# Nanobody contacts on the Schistosoma TRM112-like protein, position by position

The target is the multifunctional methyltransferase subunit TRM112-like protein from Schistosoma, possibly just one domain of it. The binder is a nanobody. Residues are numbered straight along each chain.

Target sequence: MGFCENVGQLNLLGALFVVSRLLLHLQCGHSKLLGLRTRFEDQYFRRNNFICWLAVRMKLFLHNILTSRVLKSVKVGYPLKLKANTLKVSTVDYDPASVARLIPKVEWSVVKSVADEIGEEYIPCLPEEVPVNYSENEEFLKLAHRALLEVDVMEGVLVCPETGREFTISNGIPNMLVNEGE

Starting nanobody: QVQLQESGGGLVQAGGSLTLSCAVSGLIDSIYILGWFRQAPGKEREFVAAINTRTGSTYYTDSVKGRFTISRDNAKNTVFLQMNSLKPEDTAVYYCAASEWIPLDGKMLERYFDYWGQGTQVTVSS

In silico complex, binder last:
């Protein structure tokens, strides 16, 4: 079943909704092949081992959860320094309930810092803190949706804060694979 | 989704001036970079100039800095390339191009551009 340009050409049948759900499953299965480690021992990113690394896009939410703990010598590896060279802004369907469920998983100060570096021309100024009753705050959820999901880093570098090891982002996909012994 | 139509090319003597225009239509809200590339005979297409539709920032390849100026009209549906002090080396087919990508370092690579015009010939004689 397909979901990216090459995977989307795999014999897709049925309704658009079936294709969308399959793409989500395949996206989650490919993080292991890119060397991706998160600040969570999230089984979703570790145990869903389908092969579709092309579906993992370097959004600010992904930046917010990634670590360089793929490197043997790294203890914390968070946050990664993001050197964004090229962005793409795209519309993602807004689902306030889904955005609200992401907020507890987010280190807000990190996304605020990155958003400020990118600039208000692309990401409206974010509040310093997540507001009380954020799940009922439509204005905040729309800001979070824009910042976390609608800005892709297409070209750039992720840098380990402990070792300075650089990991390339190409065509929106982070490659955090390492050599043996690293 | 986005259509680009160039005009304004032609023959001009070295030292002369020429203005290229590009009419931009369609779903332009997703376009962050508008620009010009050129291709001389036997060469690869190269970046000339670009403008960021949100910031108004402009970018130029080194060989045209100080001679070429990119701008947009107030209706934001036409992009211009004012070419002054033209040289025989500026002879090329000039293409208008549009990108949904935002190169933050100002390096305007051809692969970033999703939409292209048909091109207009500029010939600079000695």

Everything here is computed, not measured: the complexes are modelled, and the effect of each substitution on binding is judged in silico by how favourable a model finds the interface. Whether any of these designs really binds is unknown.

The site is mostly a strand running from Ala84 to Val89 on the target, with Met154 and Glu155 on another strand and Glu121 and Tyr122 on a loop. In the starting model, CDR3 does most of the work. Its Ile102 and Leu104 pair backbone to backbone with target Leu87 and Asn85, Glu100 forms a salt bridge with Lys88, and Arg111 forms one with Glu155. Tyr32 in CDR1 and Asn52 in CDR2 reach Tyr122, while Thr55 sits against Glu121.

Each variant below is built on the baseline, meaning the best design so far. A variant that is predicted to be better becomes the new baseline.

## CDR3 along the target strand

The first variant is D105T + Y112F. In the baseline, binder Asp105 only grazes target Asn85, while Tyr112 lies against Thr86 and Glu155. What D105T + Y112F is predicted to do to binding is weaken it, by a large margin, so the baseline stands. The model no longer places the loop with confidence, so there are no new contacts to read. Phe112 lacks tyrosine's hydroxyl, a plausible loss beside a charged glutamate, but the pair doesn't show which substitution matters more.

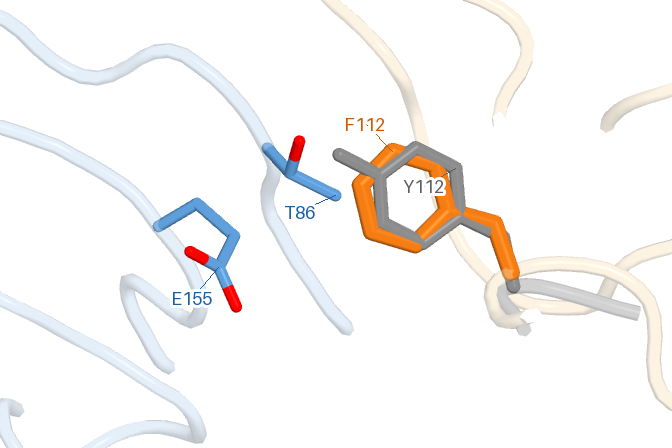
Close-up of Y112F, with the old side chain in gray, the new one in orange and target residues Thr86 and Glu155 in blue. Dashes in these pictures mark polar contacts in a single prediction; the discussion ignores those that don't recur across predictions.

Next comes I102P, on its own. Ile102 pairs with target Leu87 through its backbone, and its side chain rests on Leu87 and Tyr122. Judged against the running best, I102P is expected to confer much diminished binding to the target, and it is dropped. No reliable position emerges for Pro102. Proline restricts the backbone, which probably suits a strand-pairing position badly.

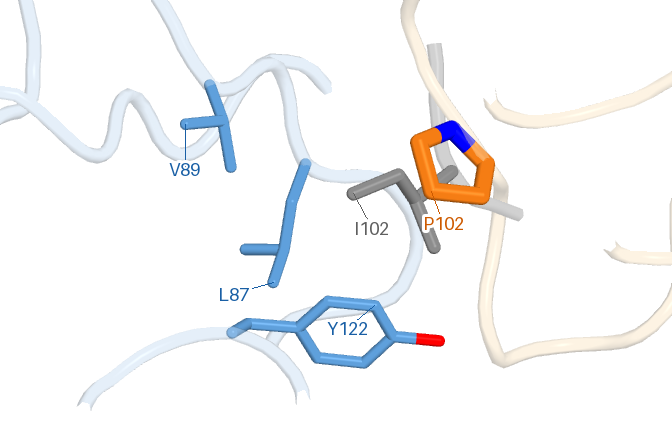
Close-up of I102P, laid onto the earlier design's pose, with target residues Leu87, Val89 and Tyr122.

N52I + Y112Q changes CDR2 and CDR3 together. Asn52 hydrogen-bonds to target Tyr122, and Tyr112 again covers Thr86 and Glu155. Computed N52I + Y112Q vs. the running best; predicted outcome strongly negative for binding. The baseline is kept, and the variant's interface is too uncertain to interpret. Isoleucine's side chain cannot hydrogen-bond and glutamine has no aromatic ring, so either swap could contribute.

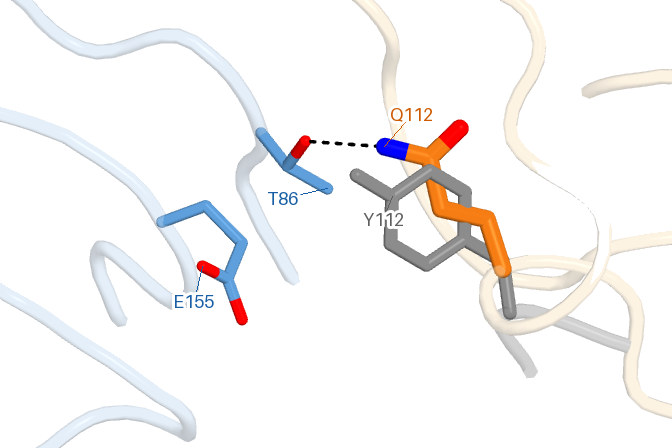
Close-up of Y112Q, with target residues Thr86 and Glu155.

## The Glu155 edge and the Tyr122 loop

L109K + R111E rearranges charge near target Glu155. Leu109 has no steady contact with the target, whereas Arg111 makes the salt bridge to Glu155. What L109K + R111E is predicted to do to binding is strengthen it, and the pair becomes the new baseline. Lys109 now lightly touches Glu155, while Glu111 sits near it with the same negative charge. The lysine may offset some of that repulsion, but the contacts don't really explain why giving up a salt bridge should help.

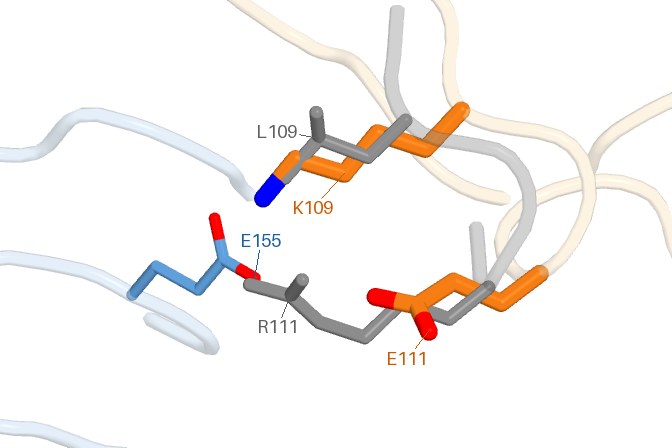
Close-up of R111E and L109K, with target residue Glu155.

N52H + D105N returns to two positions already seen. Asn52 hydrogen-bonds to Tyr122, and Asp105 grazes Asn85. Judged against the running best, N52H + D105N is predicted to confer improved binding to the target, and it is carried forward. His52 keeps the hydrogen bond and also packs against Tyr122; Asn105 touches Asn85 as lightly as Asp105 did. Nearby, binder Trp101 gains contact with Glu155, while Tyr112 loses its contact with Thr86. Histidine's aromatic ring offers Tyr122 more surface than asparagine does, a likely benefit, though the gain belongs to the pair.

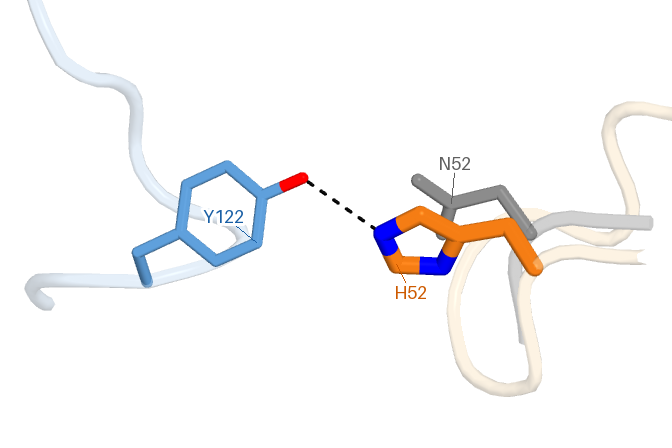
Close-up of N52H, with target residue Tyr122.

## Tyr32, the Lys88 salt bridge and Glu121

Y32N + P103V touches CDR1 and the middle of CDR3. Tyr32 packs on target Val89 and Tyr122, and Pro103 brushes Asn85 and Thr86. Computed Y32N + P103V vs. the running best; predicted outcome strongly negative for binding, and the baseline is unchanged. Here the new contacts can be read. Asn32 holds nothing steadily, Val103 packs on Thr86, and Trp101 and Tyr112 pick up Lys88 and Thr86 respectively. However, Glu100 loses both its packing and its salt bridge with Lys88. The small gains probably don't repay the loss of an aromatic contact and a charge pair.

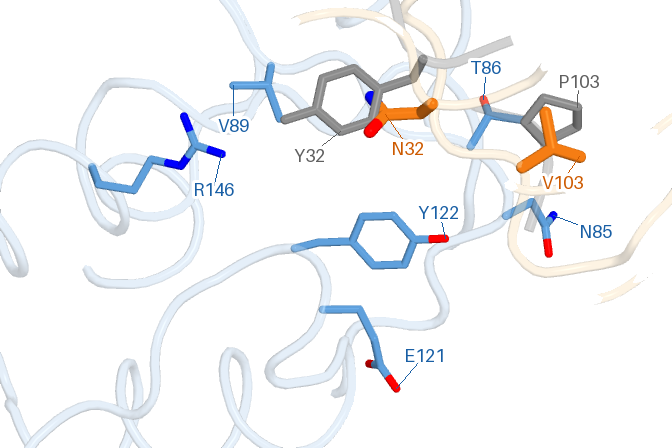
Close-up of Y32N and P103V, with target residues including Asn85, Thr86, Val89 and Tyr122.

Y32F + E100V goes after the same two features directly. Tyr32 still covers Val89 and Tyr122, and Glu100 both packs on Lys88 and forms a salt bridge with it. What Y32F + E100V is predicted to do to binding is weaken it severely, so it is set aside. The model gives no trustworthy placement. Valine carries no charge to pair with Lys88, which is a likely part of the problem; the effect of removing only Tyr32's hydroxyl can't be separated out.

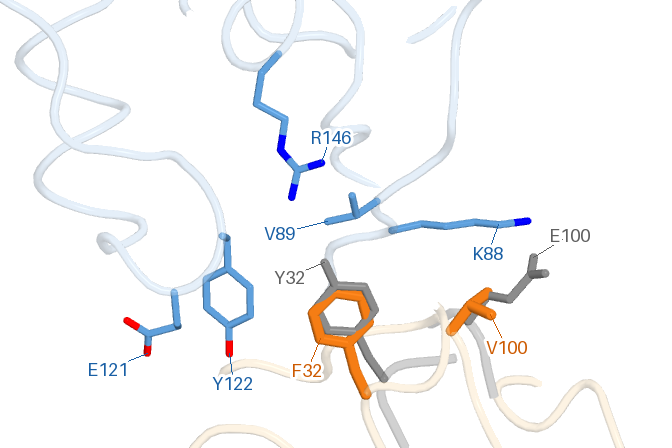
Close-up of Y32F and E100V, with target residues including Lys88, Val89 and Tyr122.

T55N is a single substitution in CDR2, where Thr55 packs on target Glu121. Judged against the running best, T55N is predicted to confer essentially no change in binding to the target, and the baseline keeps its threonine. Asn55 still packs on Glu121 and adds a hydrogen bond to it. An extra polar contact at this spot seems to be worth little overall, perhaps because freeing both groups from water costs about as much as the bond returns.

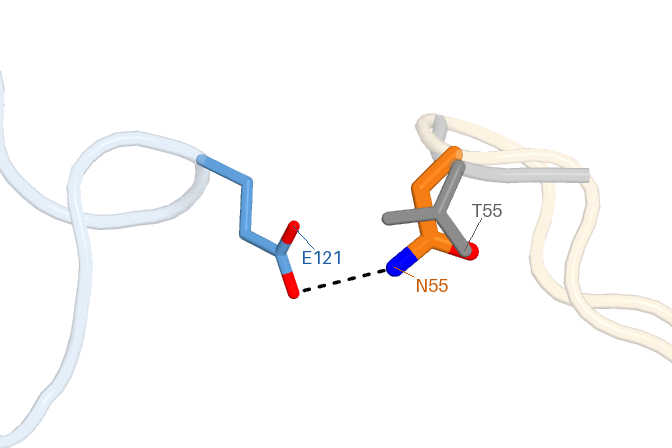
Close-up of T55N, with target residue Glu121.

Y32V + P103Y again pairs CDR1 with Pro103. Tyr32 covers Val89 and Tyr122; Pro103 only skims Asn85 and Thr86. Computed Y32V + P103Y vs. the running best; predicted outcome strongly negative for binding, and the baseline stays put. Neither new side chain gets a dependable position. Val32 is smaller and not aromatic, so it probably covers Tyr122 less well, while Tyr103 is a bulky newcomer that may also disturb the loop.

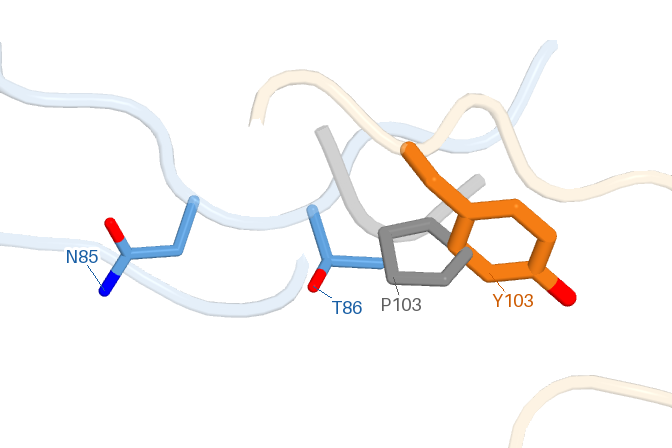
Close-up of P103Y, with target residues Asn85 and Thr86.

## Tyr112 and position 101

Y112L tests position 112 alone. In the current baseline, Tyr112 packs on target Glu155 and hydrogen-bonds to it. What Y112L is predicted to do to binding is weaken it, and heavily, so tyrosine remains. The modelled interface loses its definition. Leucine is greasy and can't hydrogen-bond through its side chain, a poor match for a charged glutamate.

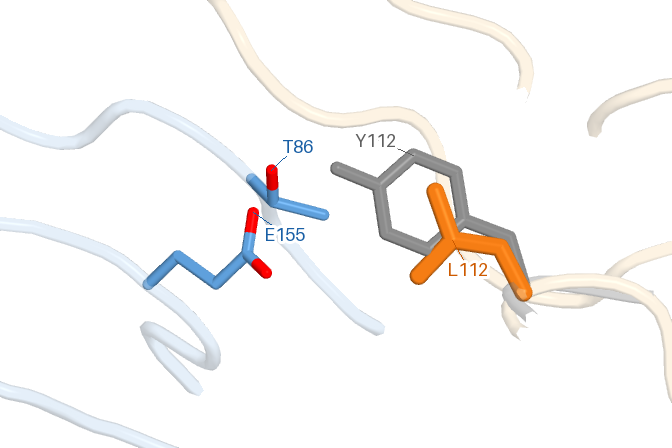
Close-up of Y112L, laid onto the earlier design's pose, with target residues Thr86 and Glu155.

W101I, also alone, replaces a large aromatic residue that packs on Thr86, Met154 and Glu155. Judged against the running best, W101I is predicted to confer improved binding to the target, and it becomes the baseline. Ile101 keeps Thr86 and Met154 and swaps Glu155 for Lys88. Tyr112 packs on Thr86 again, giving up its packing on Glu155 but not its hydrogen bond. A likely reading is that the smaller side chain fits between its neighbours and leaves Tyr112 room to settle.

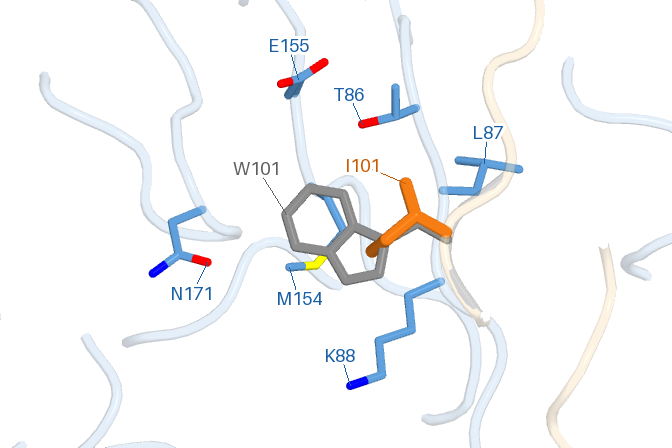
Close-up of W101I, with target residues including Thr86, Lys88, Met154 and Glu155.

L104M + Y112F makes two conservative-looking changes. Leu104 packs on Ala84, Asn85, Leu87 and Tyr122 and pairs with Asn85 through its backbone; Tyr112 packs on Thr86 and hydrogen-bonds to Glu155. Computed L104M + Y112F vs. the running best; predicted outcome negative for binding, clearly though not drastically. The baseline holds. Met104 keeps the backbone pairing but loses Ala84, Phe112 keeps only Thr86, and Ile101 loses Met154. The missing hydroxyl at 112 removes a hydrogen bond, a likely share of the cost, alongside the looser packing.

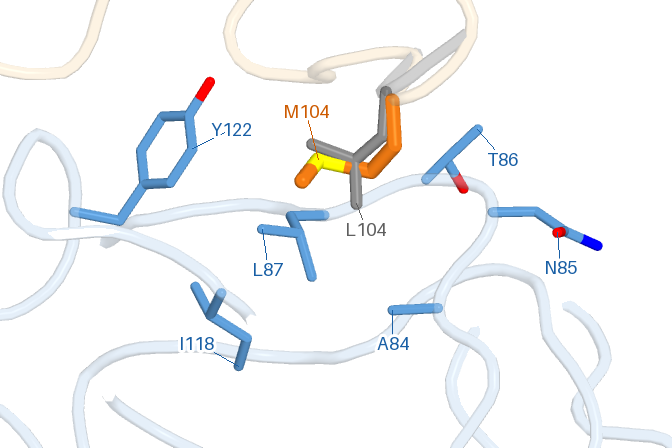
Close-up of L104M, with target residues including Ala84, Asn85, Leu87 and Tyr122.

Y32L + Y112P replaces both tyrosines, the one on Val89 and Tyr122 and the one on Thr86 and Glu155. What Y32L + Y112P is predicted to do to binding is weaken it greatly, and neither change is kept. The model can't commit to an arrangement. Both aromatic rings and both hydroxyls are gone, so a loss is unsurprising, but its split between the two positions is unknown.

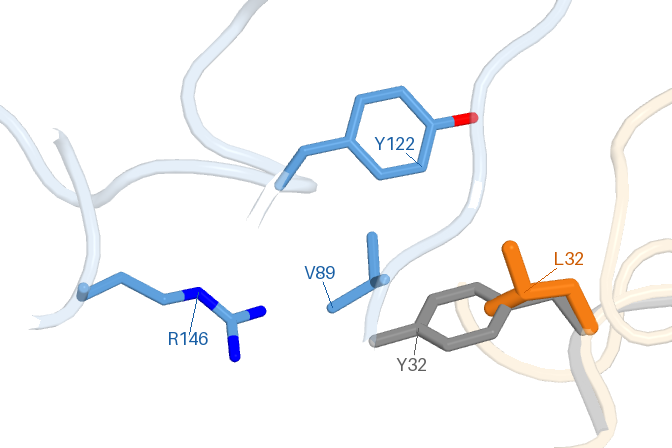
Close-up of Y32L, laid onto the earlier design's pose, with target residues Val89, Tyr122 and Arg146.

## The middle of CDR3, from Ile102 to Leu104

P103L + Y112K combines the lightly touching Pro103, near Asn85 and Thr86, with Tyr112, which packs on Thr86 and hydrogen-bonds to Glu155. Judged against the running best, P103L + Y112K is predicted to confer far weaker binding to the target, so the baseline carries on. No clear set of contacts replaces the old one. Lys112 has the right charge for Glu155 but no aromatic ring for Thr86, so charge alone may not be enough here.

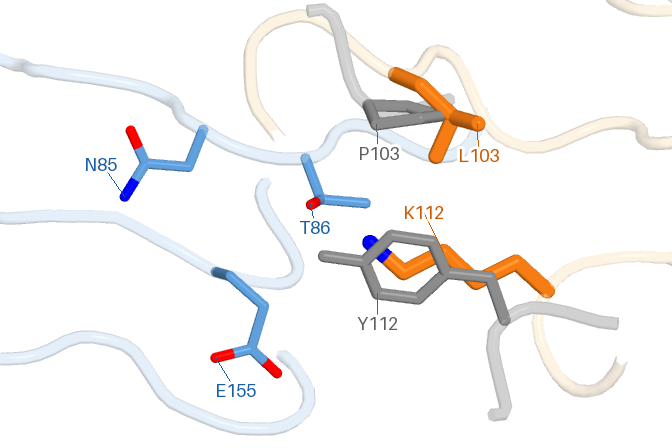
Close-up of Y112K and P103L, with target residues Asn85, Thr86 and Glu155.

I102V + L104F alters both strand-pairing residues. Ile102 pairs with Leu87 and packs on Leu87 and Tyr122; Leu104 pairs with Asn85 and packs on Ala84, Asn85, Leu87 and Tyr122. Computed I102V + L104F vs. the running best; predicted outcome strongly negative for binding, and the baseline is retained. The pose is left unresolved. Valine is only slightly smaller than isoleucine, so the bulkier Phe104 is the likelier suspect, though the pair can't prove it.

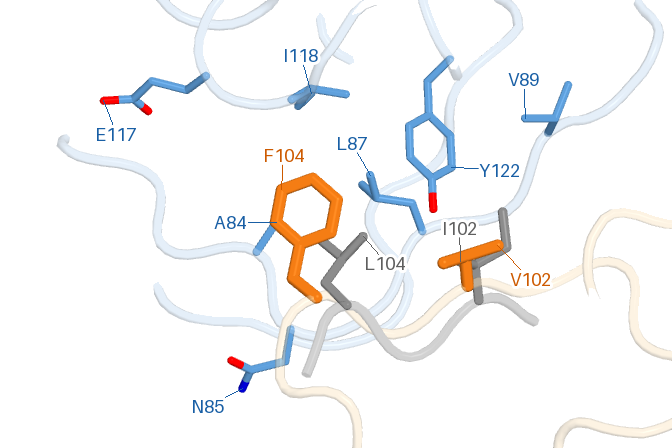
Close-up of L104F and I102V, with target residues including Asn85, Leu87, Val89 and Tyr122.

I102E + L104F keeps the same phenylalanine but puts a charge at 102, where isoleucine packs on Leu87 and Tyr122; Leu104 has the contacts just described. What I102E + L104F is predicted to do to binding is weaken it, again by a wide margin, and the baseline is untouched. Once more the model finds no convincing fit. A charged glutamate is a poor partner for Leu87, and Phe104 may add its own strain.

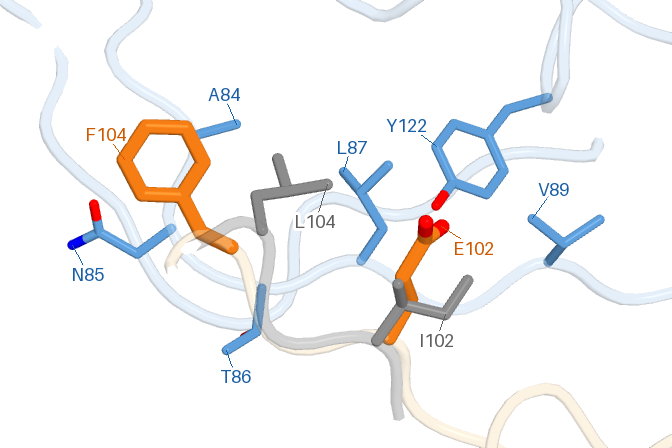
Close-up of L104F and I102E, laid onto the earlier design's pose, with target residues including Asn85, Leu87 and Tyr122.

The overall best is therefore the design that W101I completes, carrying N52H, W101I, D105N, L109K and R111E. It is predicted to bind far better than the starting nanobody, with a confidently modelled interface.

Final nanobody: QVQLQESGGGLVQAGGSLTLSCAVSGLIDSIYILGWFRQAPGKEREFVAAIHTRTGSTYYTDSVKGRFTISRDNAKNTVFLQMNSLKPEDTAVYYCAASEIIPLNGKMKEEYFDYWGQGTQVTVSS

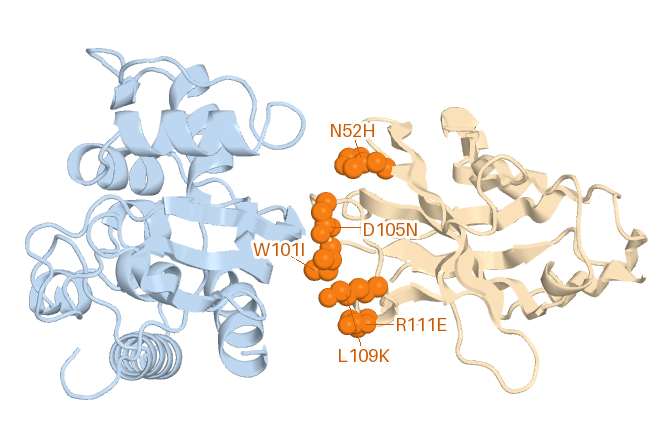
The whole final complex, with the target in pale blue, the binder in pale orange and the side chains that differ from the start as orange spheres.

## What this target wants from a binder

The predictions favor a CDR3 that lies along the target's Ala84 to Val89 strand. Position 102 wants an uncharged, branched side chain such as isoleucine, and proline is best avoided there. Leucine is the best choice seen at 104; methionine and phenylalanine appear only in losing pairs, so their individual costs are uncertain. At 101, a mid-sized isoleucine is favored over tryptophan.

Position 112 wants tyrosine, which can pack on Thr86 and hydrogen-bond to Glu155 at once. Leucine fails there alone, and phenylalanine, glutamine, proline and lysine all fail in company. Tyr32 looks similarly valuable against Val89 and Tyr122, but all its replacements come with a second change. Keeping a negative charge at 100 for Lys88 is sensible on the same qualified evidence.

At 52, histidine is a good partner for Tyr122, with some credit possibly due to D105N. Position 55 tolerates threonine or asparagine equally. Pro103 is best left alone, since valine, tyrosine and leucine all appear in losing pairs. The charge swap at 109 and 111 is favored as a pair, but without a clear explanation it is a weak basis for a general rule.